# Mutating a minibinder against bacterial phosphoheptose isomerase

Target, phosphoheptose isomerase: MGADFIRPHIEASRDAIASLLGQEAEIARIAALCVETLKAGGKILTCGNGGSATDAMHLTEELVARYRSNRRALPSIALASDPSILTCIANDFGWDAVFARQVEAHGQRGDVLVGFTTSGQSENINRALRLARERGLVTVGFLGKGGGAARPLCDHAVVVASADTARIQEAHTLLLHLVCEAVERAFA

Starting binder, 86 residues: GMSEEEAYDQAYIAMAKLTKEKGSPITEEEVEEQIQATIDRYLEANKDLGLSEEAKEKFEEKIREYLENLQDYLNEEVERERRRAQ

Predicted starting complex, target first:
């Protein structure tokens, strides 16, 4: 079996990550927003589907458990993490409601909702972003493929310039770690 | 056949390529051409699958919304690049 795909995939990942170099100011605003929210006693809600659900849980885990230092635990809830909640909402209210209903239950004015969506076209993410804004949360999107319908729903957004979900998710991991680094520096 | 996701991805690639080649904002006429081309490709690729008229209309509405949002995004990127070059 040939391995001729390996170099092109690595190069594509480099290019997707490099597309963030025009967006440093927005990344800095997102990181500062997360720090300010946590200092004010608010919390970070995260959501995503599939591989982006794992990105959302990854960011939450780094805040609640630890990233590098033994700083205090910081409040974050990954809305993709409880299969009982997800299946009940999907069964009774529809798949599009699975994150928004949890925003309704947990979101408070001044909290942040971070949505990871590689296309910006997932209605369950977009409904959650829409509800979060209506309720006074600040919305953040880690996006790709031009941002789709999610982009106008985000108070702050970073769009990875790639059409490839896998490459976008690789860049999203860097983005979540940049947020973690800013939080670490503020709370360590 | 062609999935909706494949149609969106092809449309993104075509629009991003056009913007890169032009170095200037995408016009309303150019976006309309891409919307129609994307619709035509999707319907042709799925012509033997018996899509209902409702399914066709819904796809056309979704792709139009997507490409109009994409136009705004790409034009903002073009203007940002022009400001950095000054």
């Amino acid at each position: 079996m040939g391995a001729d795909f390996i170099r092109p995939h690595i190069e594509a990942s480099r290019d997707a990550i490099a597309s963030l170099l025009g967006q440093e100011a927005e990344i800095a605003r997102i990181a500062a927003l997360c720090v300010e929210t946590l200092k004010a006693g608010g919390k970070i809600l995260t959501c995503g589907n599939g591989g982006s659900a794992t990105d959302a849980m990854h960011l939450t885990e780094e805040l609640v458990a630890r990233y590098r230092s033994n700083r205090r635990a910081l409040p974050s809830i990954a809305l993709a993490s409880d299969p009982s909640i997800l299946t009940c909402i999907a069964n009774d209210f529809g798949w599009d409601a699975v994150f928004a209903r949890q925003v309704e239950a947990h979101g408070q004015r001044g909290d942040v909702l971070v949505g990871f969506t590689t296309s910006g076209q997932s209605e369950n993410i977009n409904r959650a972003l829409r509800l979060a804004r209506e309720r006074g949360l600040v919305t953040v999107g880690f996006l790709g493929k031009g941002g789709g319908a999610a982009r106008p729903l985000c108070d702050h957004a970073v769009v990875v310039a790639s059409a490839d979900t896998a490459r976008i998710q690789e860049a999203h991991t860097l983005l979540l770690h940049l947020v973690c680094e800013a939080v670490e520096r503020a709370f360590a | 056949g062609m999935s909706e996701e494949e149609a969106y991805d092809q449309a993104y690639i075509a629009m991003a390529k056009l913007t890169k080649e032009k170095g200037s904002p995408i016009t309303e006429e150019e976006v309309e051409e891409q919307i129609q081309a994307t619709i035509d490709r999707y319907l042709e690729a799925n012509k033997d699958l018996g899509l209902s008229e409702e399914a066709k209309e819904k796809f056309e509405e979704k792709i139009r919304e997507y490409l109009e949002n994409l136009q705004d995004y790409l034009n903002e990127e073009v203007e940002r690049e022009r400001r950095r070059a000054q």

The site consists mostly of target loops carrying Q121, K145, G146, G148, S162 and A163, together with R151 in a helix and V159 in a strand. The binder meets it with helices 1 and 3. All structures and outcomes here come from computational prediction, and none is measured. Each mutant is built on the current lead, initially the starting binder, and compared with it.

## 1. Positions 8 and 69

The mutations are Y to T at position 8 and N to V at position 69. Binder Y8 grazes target Q121, and N69 has a backbone hydrogen bond with target R151. The mutant ranks worse and is dropped. It has no reliably predicted binding mode. Both new residues are β-branched and may suit their helices poorly, but their effects cannot be separated.

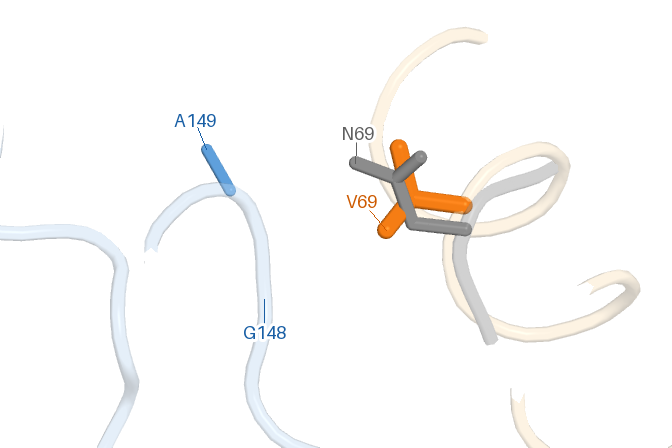
N to V at position 69 near G148 and A149, with the old side chain in gray, the new one in orange and target residues in blue. Throughout, dashed lines are the polar contacts of just the one model drawn; the description keeps to bonds found in a majority of the models.

## 2. Positions 70 and 76

This mutant combines L to E at position 70 with E to W at position 76. L70 lightly contacts target K145 and G146, while E76 forms a salt bridge with target R151. It ranks far worse, and its placement on the target is uncertain. Losing the charge pair could be responsible, as could putting a charge in place of a hydrophobic leucine.

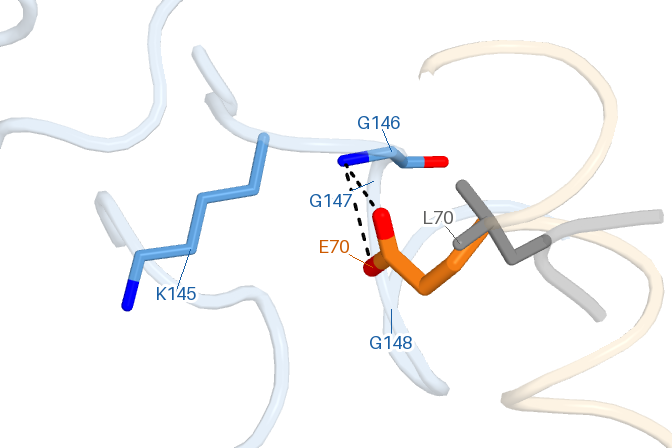
L to E at position 70, with target K145, G146, G147 and G148.

## 3. Positions 19 and 80

The mutations are T to S at position 19 and R to K at position 80. T19 has no persistent contact with the target, and R80 only brushes target G22. The mutant ranks better and becomes the current lead. Neither new residue holds a contact with the target, although binder N69 now rests against target G148. A small adjustment of the pose is possible, but the contacts do not show why it would occur or which mutation matters.

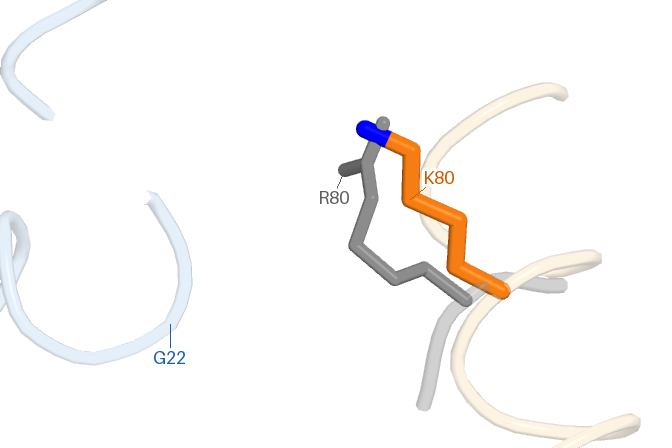
R to K at position 80, with target G22.

## 4. Positions 13 and 76

Next come I to P at position 13 and E to P at position 76. I13 sits against target A163, and E76 pairs with target R151. The result ranks far worse, with no dependable model of the complex. Proline lacks the backbone NH needed for helical hydrogen bonding, so it may distort both contact helices as well as removing the salt bridge.

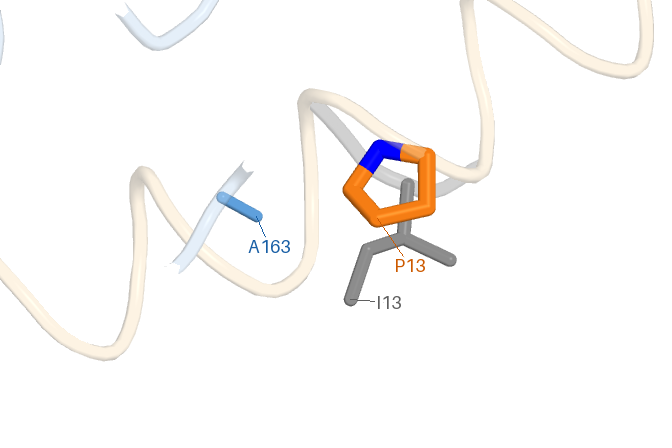
I to P at position 13, with target A163.

## 5. Positions 69 and 70

N to D at position 69 is paired with L to F at position 70. N69 lies against target G148, and L70 makes marginal contact with target K145 and G146. This pair ranks far worse, and the prediction cannot place it with confidence. A new charge or a bulkier ring may fit poorly beside this glycine-rich loop.

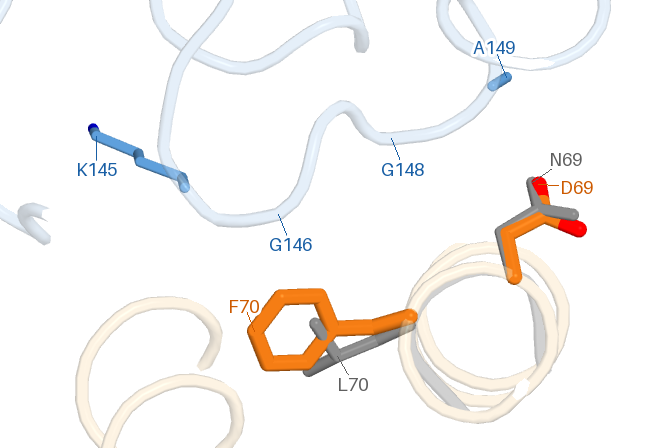
L to F at position 70 and N to D at position 69, laid onto the earlier design's pose, with target K145, G146, G148 and A149.

## 6. Positions 9 and 12

The mutations are D to W at position 9 and Y to E at position 12. D9 forms a salt bridge with target K145, and Y12 covers target K145, S162 and A163. The mutant ranks far worse and lacks a trustworthy pose. Tryptophan may crowd the loops, while glutamate cannot supply tyrosine's broad ring surface. Either could account for the result.

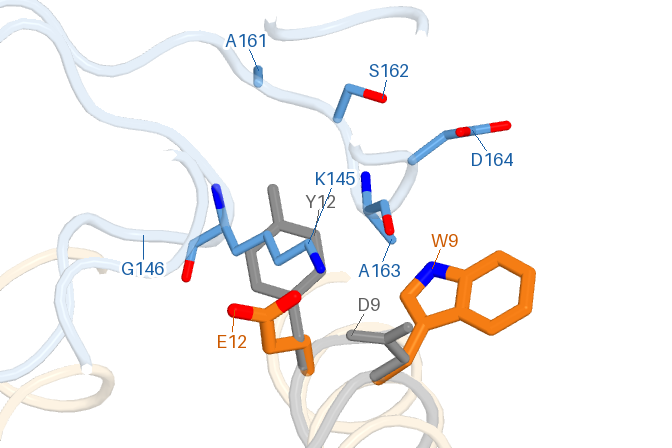
Y to E at position 12 and D to W at position 9, laid onto the earlier design's pose, with target K145, G146 and A161 through D164.

## 7. Positions 9 and 73

Here the changes are D to N at position 9 and Y to S at position 73. D9 pairs with target K145, and Y73 lies across target G146, R151 and V159. The combination ranks far worse. No binding mode is predicted reliably, and with a charge and a large ring removed together, the cause remains open.

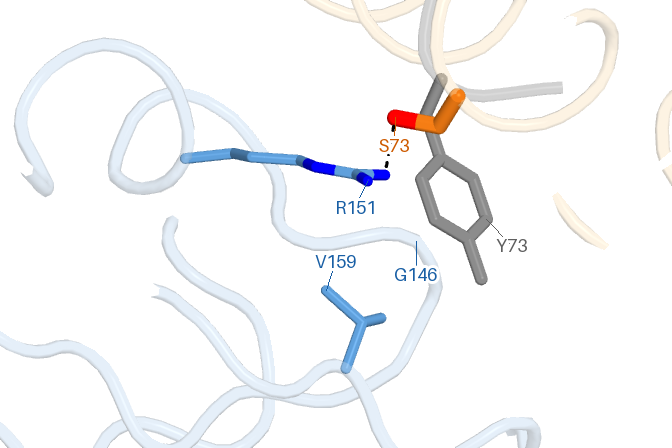
Y to S at position 73, with target G146, R151 and V159.

## 8. Position 8

The single mutation is Y to N at position 8, where the tyrosine grazes target Q121. It ranks about the same, and the current lead stays. N8 keeps the same faint contact, so the ring appears dispensable. This casts some suspicion on V69 in mutant 1, although threonine at position 8 is not tested alone.

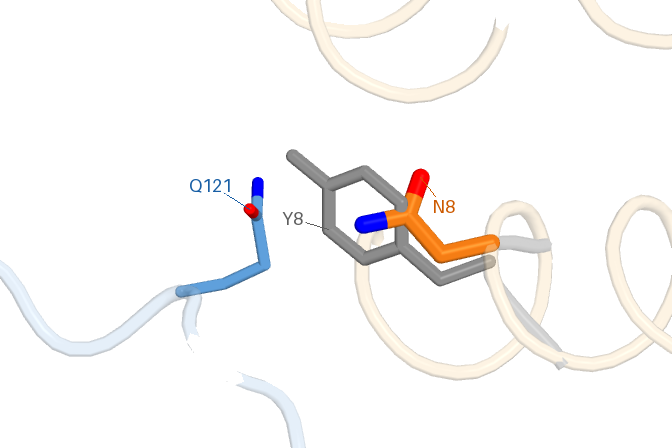
Y to N at position 8, with target Q121.

## 9. Positions 70 and 73

This mutant carries L to T at position 70 and Y to V at position 73. L70 skims target K145 and G146, while Y73 spans target G146, R151 and V159. It ranks far worse, with its position on the target unresolved. Valine is hydrophobic but probably too short to replace the ring, and the more polar T70 may also contribute.

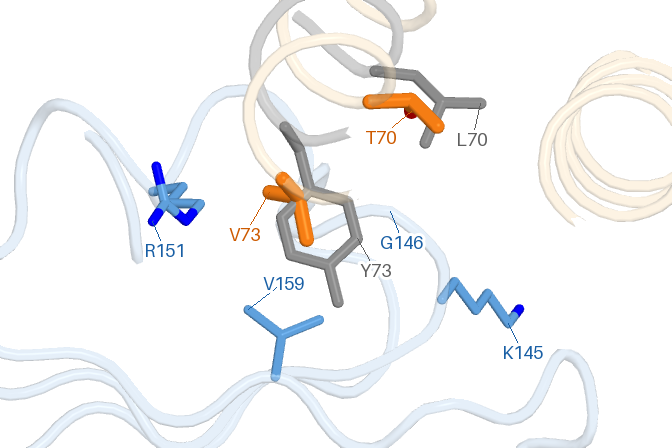
Y to V at position 73 and L to T at position 70, with target K145, G146, R151 and V159.

## 10. Position 12

The mutation is Y to T at position 12, whose ring rests on target K145, S162 and A163. The mutant ranks far worse. This change alone leaves no credible predicted pose, which marks Y12 as a key residue. Its flat ring probably bridges the two loops in a way that neither threonine nor the glutamate of mutant 6 can.

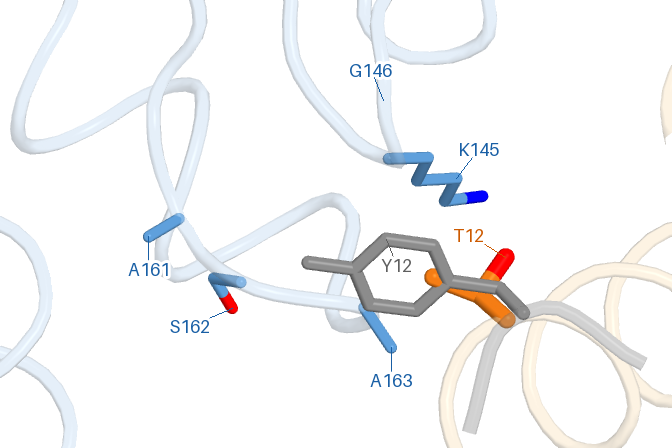
Y to T at position 12, with target K145, G146, A161, S162 and A163.

## 11. Position 66

Y to K at position 66 replaces a residue that contacts target Q121 and G148 and hydrogen-bonds to the backbone of target K145. It ranks worse. K66 retains only the Q121 contact, and binder N69 also loses G148. Binder Y8 picks up a hydrogen bond to the K145 backbone and D9 lies against K145, but these gains apparently fall short. A flexible lysine probably covers the loop less well than a rigid ring.

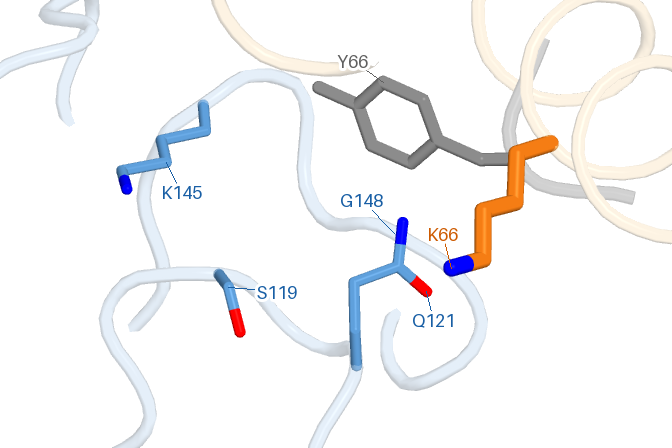
Y to K at position 66, with target S119, Q121, K145 and G148.

## 12. Positions 5 and 73

The mutations are E to Q at position 5 and Y to F at position 73. E5 forms a salt bridge with target K145, and Y73 contacts target G146, R151 and V159. The mutant ranks worse. F73 preserves the tyrosine's contacts, whereas Q5 only brushes K145. The lost salt bridge is the likelier cause, though a role for the missing hydroxyl cannot be excluded.

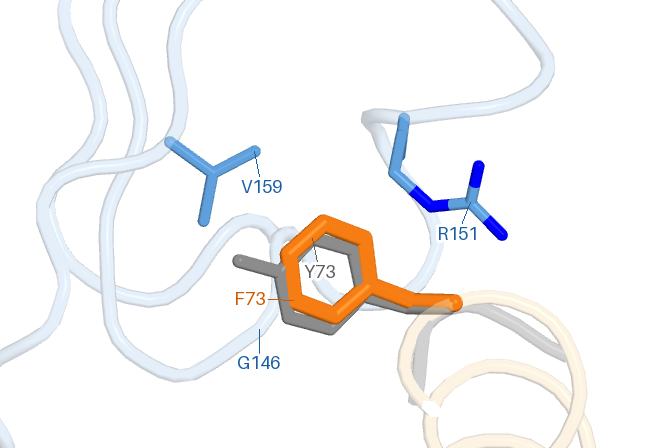
Y to F at position 73, with target G146, R151 and V159.

## 13. Position 9

D to N at position 9 neutralizes a residue that pairs with target K145. The ranking is essentially unchanged, and the mutation is not carried forward. N9 hydrogen-bonds to K145 and to the backbone of target A163, and also rests against A163. These contacts seem to offset the lost salt bridge. The result points to S73 as the main problem in mutant 7.

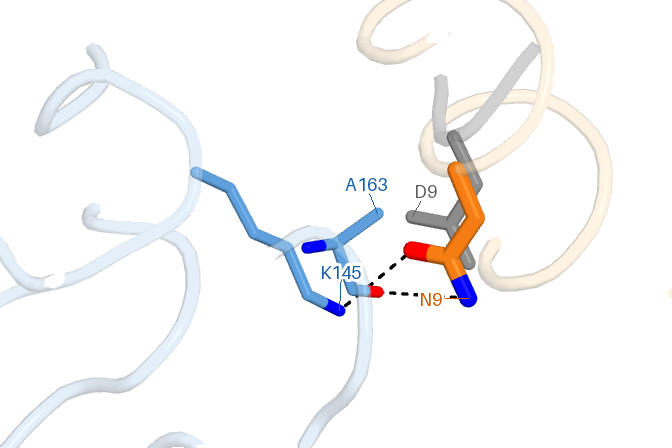
D to N at position 9, with target K145 and A163.

## 14. Position 70

The mutation is L to V at position 70, which lightly contacts target K145 and G146. The mutant ranks level with the current lead, which is retained. V70 makes the same marginal contacts, suggesting that a smaller hydrophobic side chain suffices here.

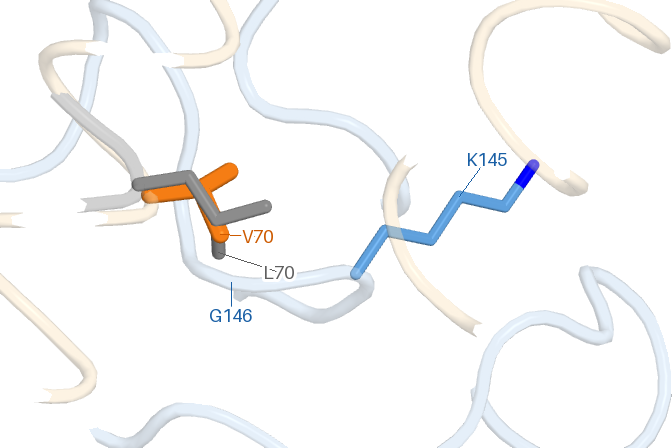
L to V at position 70, with target K145 and G146.

## 15. Positions 69 and 73

N to S at position 69 accompanies Y to E at position 73. N69 touches target G148, and Y73 covers target G146, R151 and V159. The pair ranks far worse, and the modelled complex is unreliable. Glutamate could in principle pair with R151, but it lacks a ring to cover G146 and V159. This fits the other nonaromatic replacements of Y73, although S69 may share the responsibility.

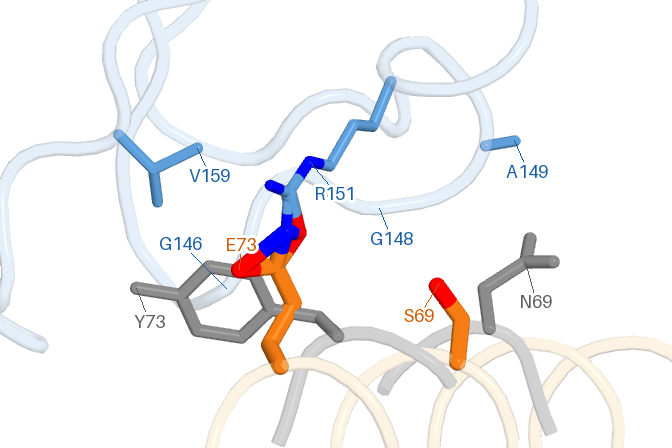
Y to E at position 73 and N to S at position 69, with target G146, G148, A149, R151 and V159.

## 16. Position 76

E to S at position 76 changes the salt-bridge partner of target R151. The mutant ranks worse. S76 makes no lasting contact with the target, and binder N69 loses its contact with G148. Glutamate's length and charge probably help hold this end of helix 3 against the site.

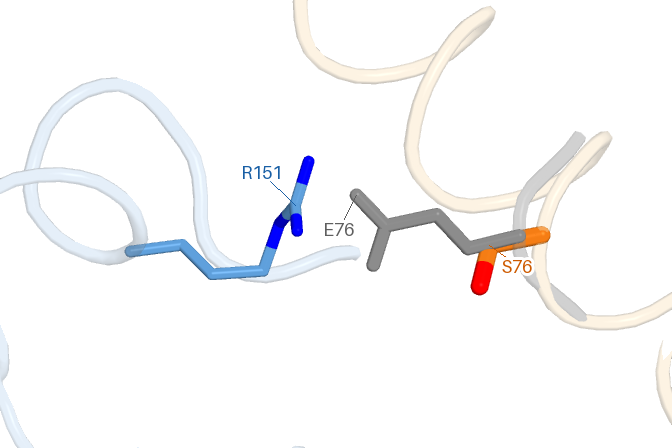
E to S at position 76, with target R151.

## 17. Position 9

The mutation is D to S at position 9, again replacing a salt-bridge partner of target K145. It ranks far better and becomes the current lead. S9 hydrogen-bonds to K145 and to the backbone of target A163, and sits against A163. Elsewhere, binder E5 gains a hydrogen bond to target S119, Y8 settles against target Q121, and E65 contacts target A149. N9 has the same local contacts without improving the ranking, so those alone do not explain the gain. The smaller serine may let the binder seat more closely.

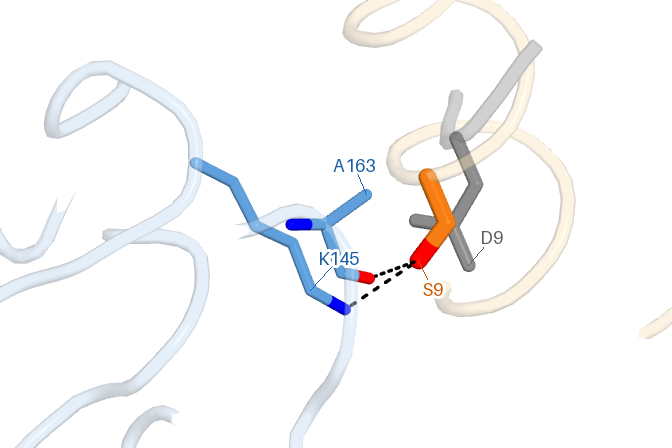
D to S at position 9, with target K145 and A163.

## The final design and what the target favors

Mutant 17 is the best design overall. It carries D to S at position 9, T to S at position 19 and R to K at position 80. It ranks far better than the starting binder, and its interface is predicted with confidence.

Final binder: GMSEEEAYSQAYIAMAKLSKEKGSPITEEEVEEQIQATIDRYLEANKDLGLSEEAKEKFEEKIREYLENLQDYLNEEVEKERRRAQ

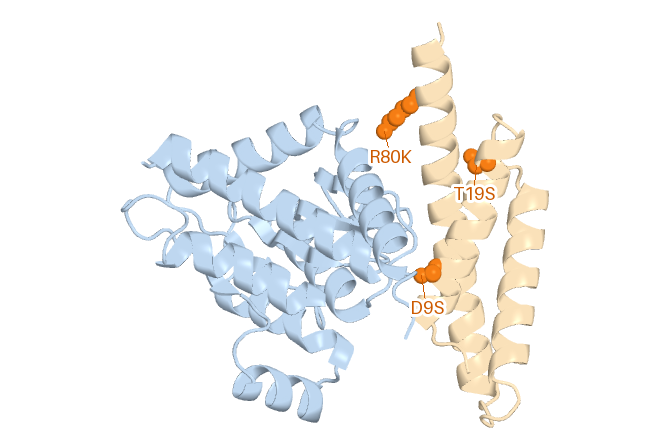
The whole final complex, with the target in pale blue, the binder in pale orange and side chains that differ from the start as orange spheres.

The predictions favor aromatic rings laid over the target's loops. Binder Y12 covers K145, G146, S162 and A163, while Y66 contacts Q121 and G148 and hydrogen-bonds to the K145 backbone. Y73 spans G146, R151 and V159. Phenylalanine keeps those contacts, but appears only in a double mutant that ranks worse.

Flanking these rings, the predictions favor glutamate at binder position 76 for target R151 and, less certainly, at position 5 for target K145. Position 9 does best with a small, neutral serine that hydrogen-bonds to both K145 and A163. Binder I13 and N69 add contacts with A163 and G148, although neither is mutated alone. Position 8 tolerates asparagine and position 70 tolerates valine, at least while position 9 is aspartate.

The predictions disfavor nonaromatic replacements at positions 12, 66 and 73 and the loss of the glutamate at position 76. On evidence from double mutants only, they also argue against proline in the contact helices, tryptophan at position 9, and charged or bulkier residues at positions 69 and 70.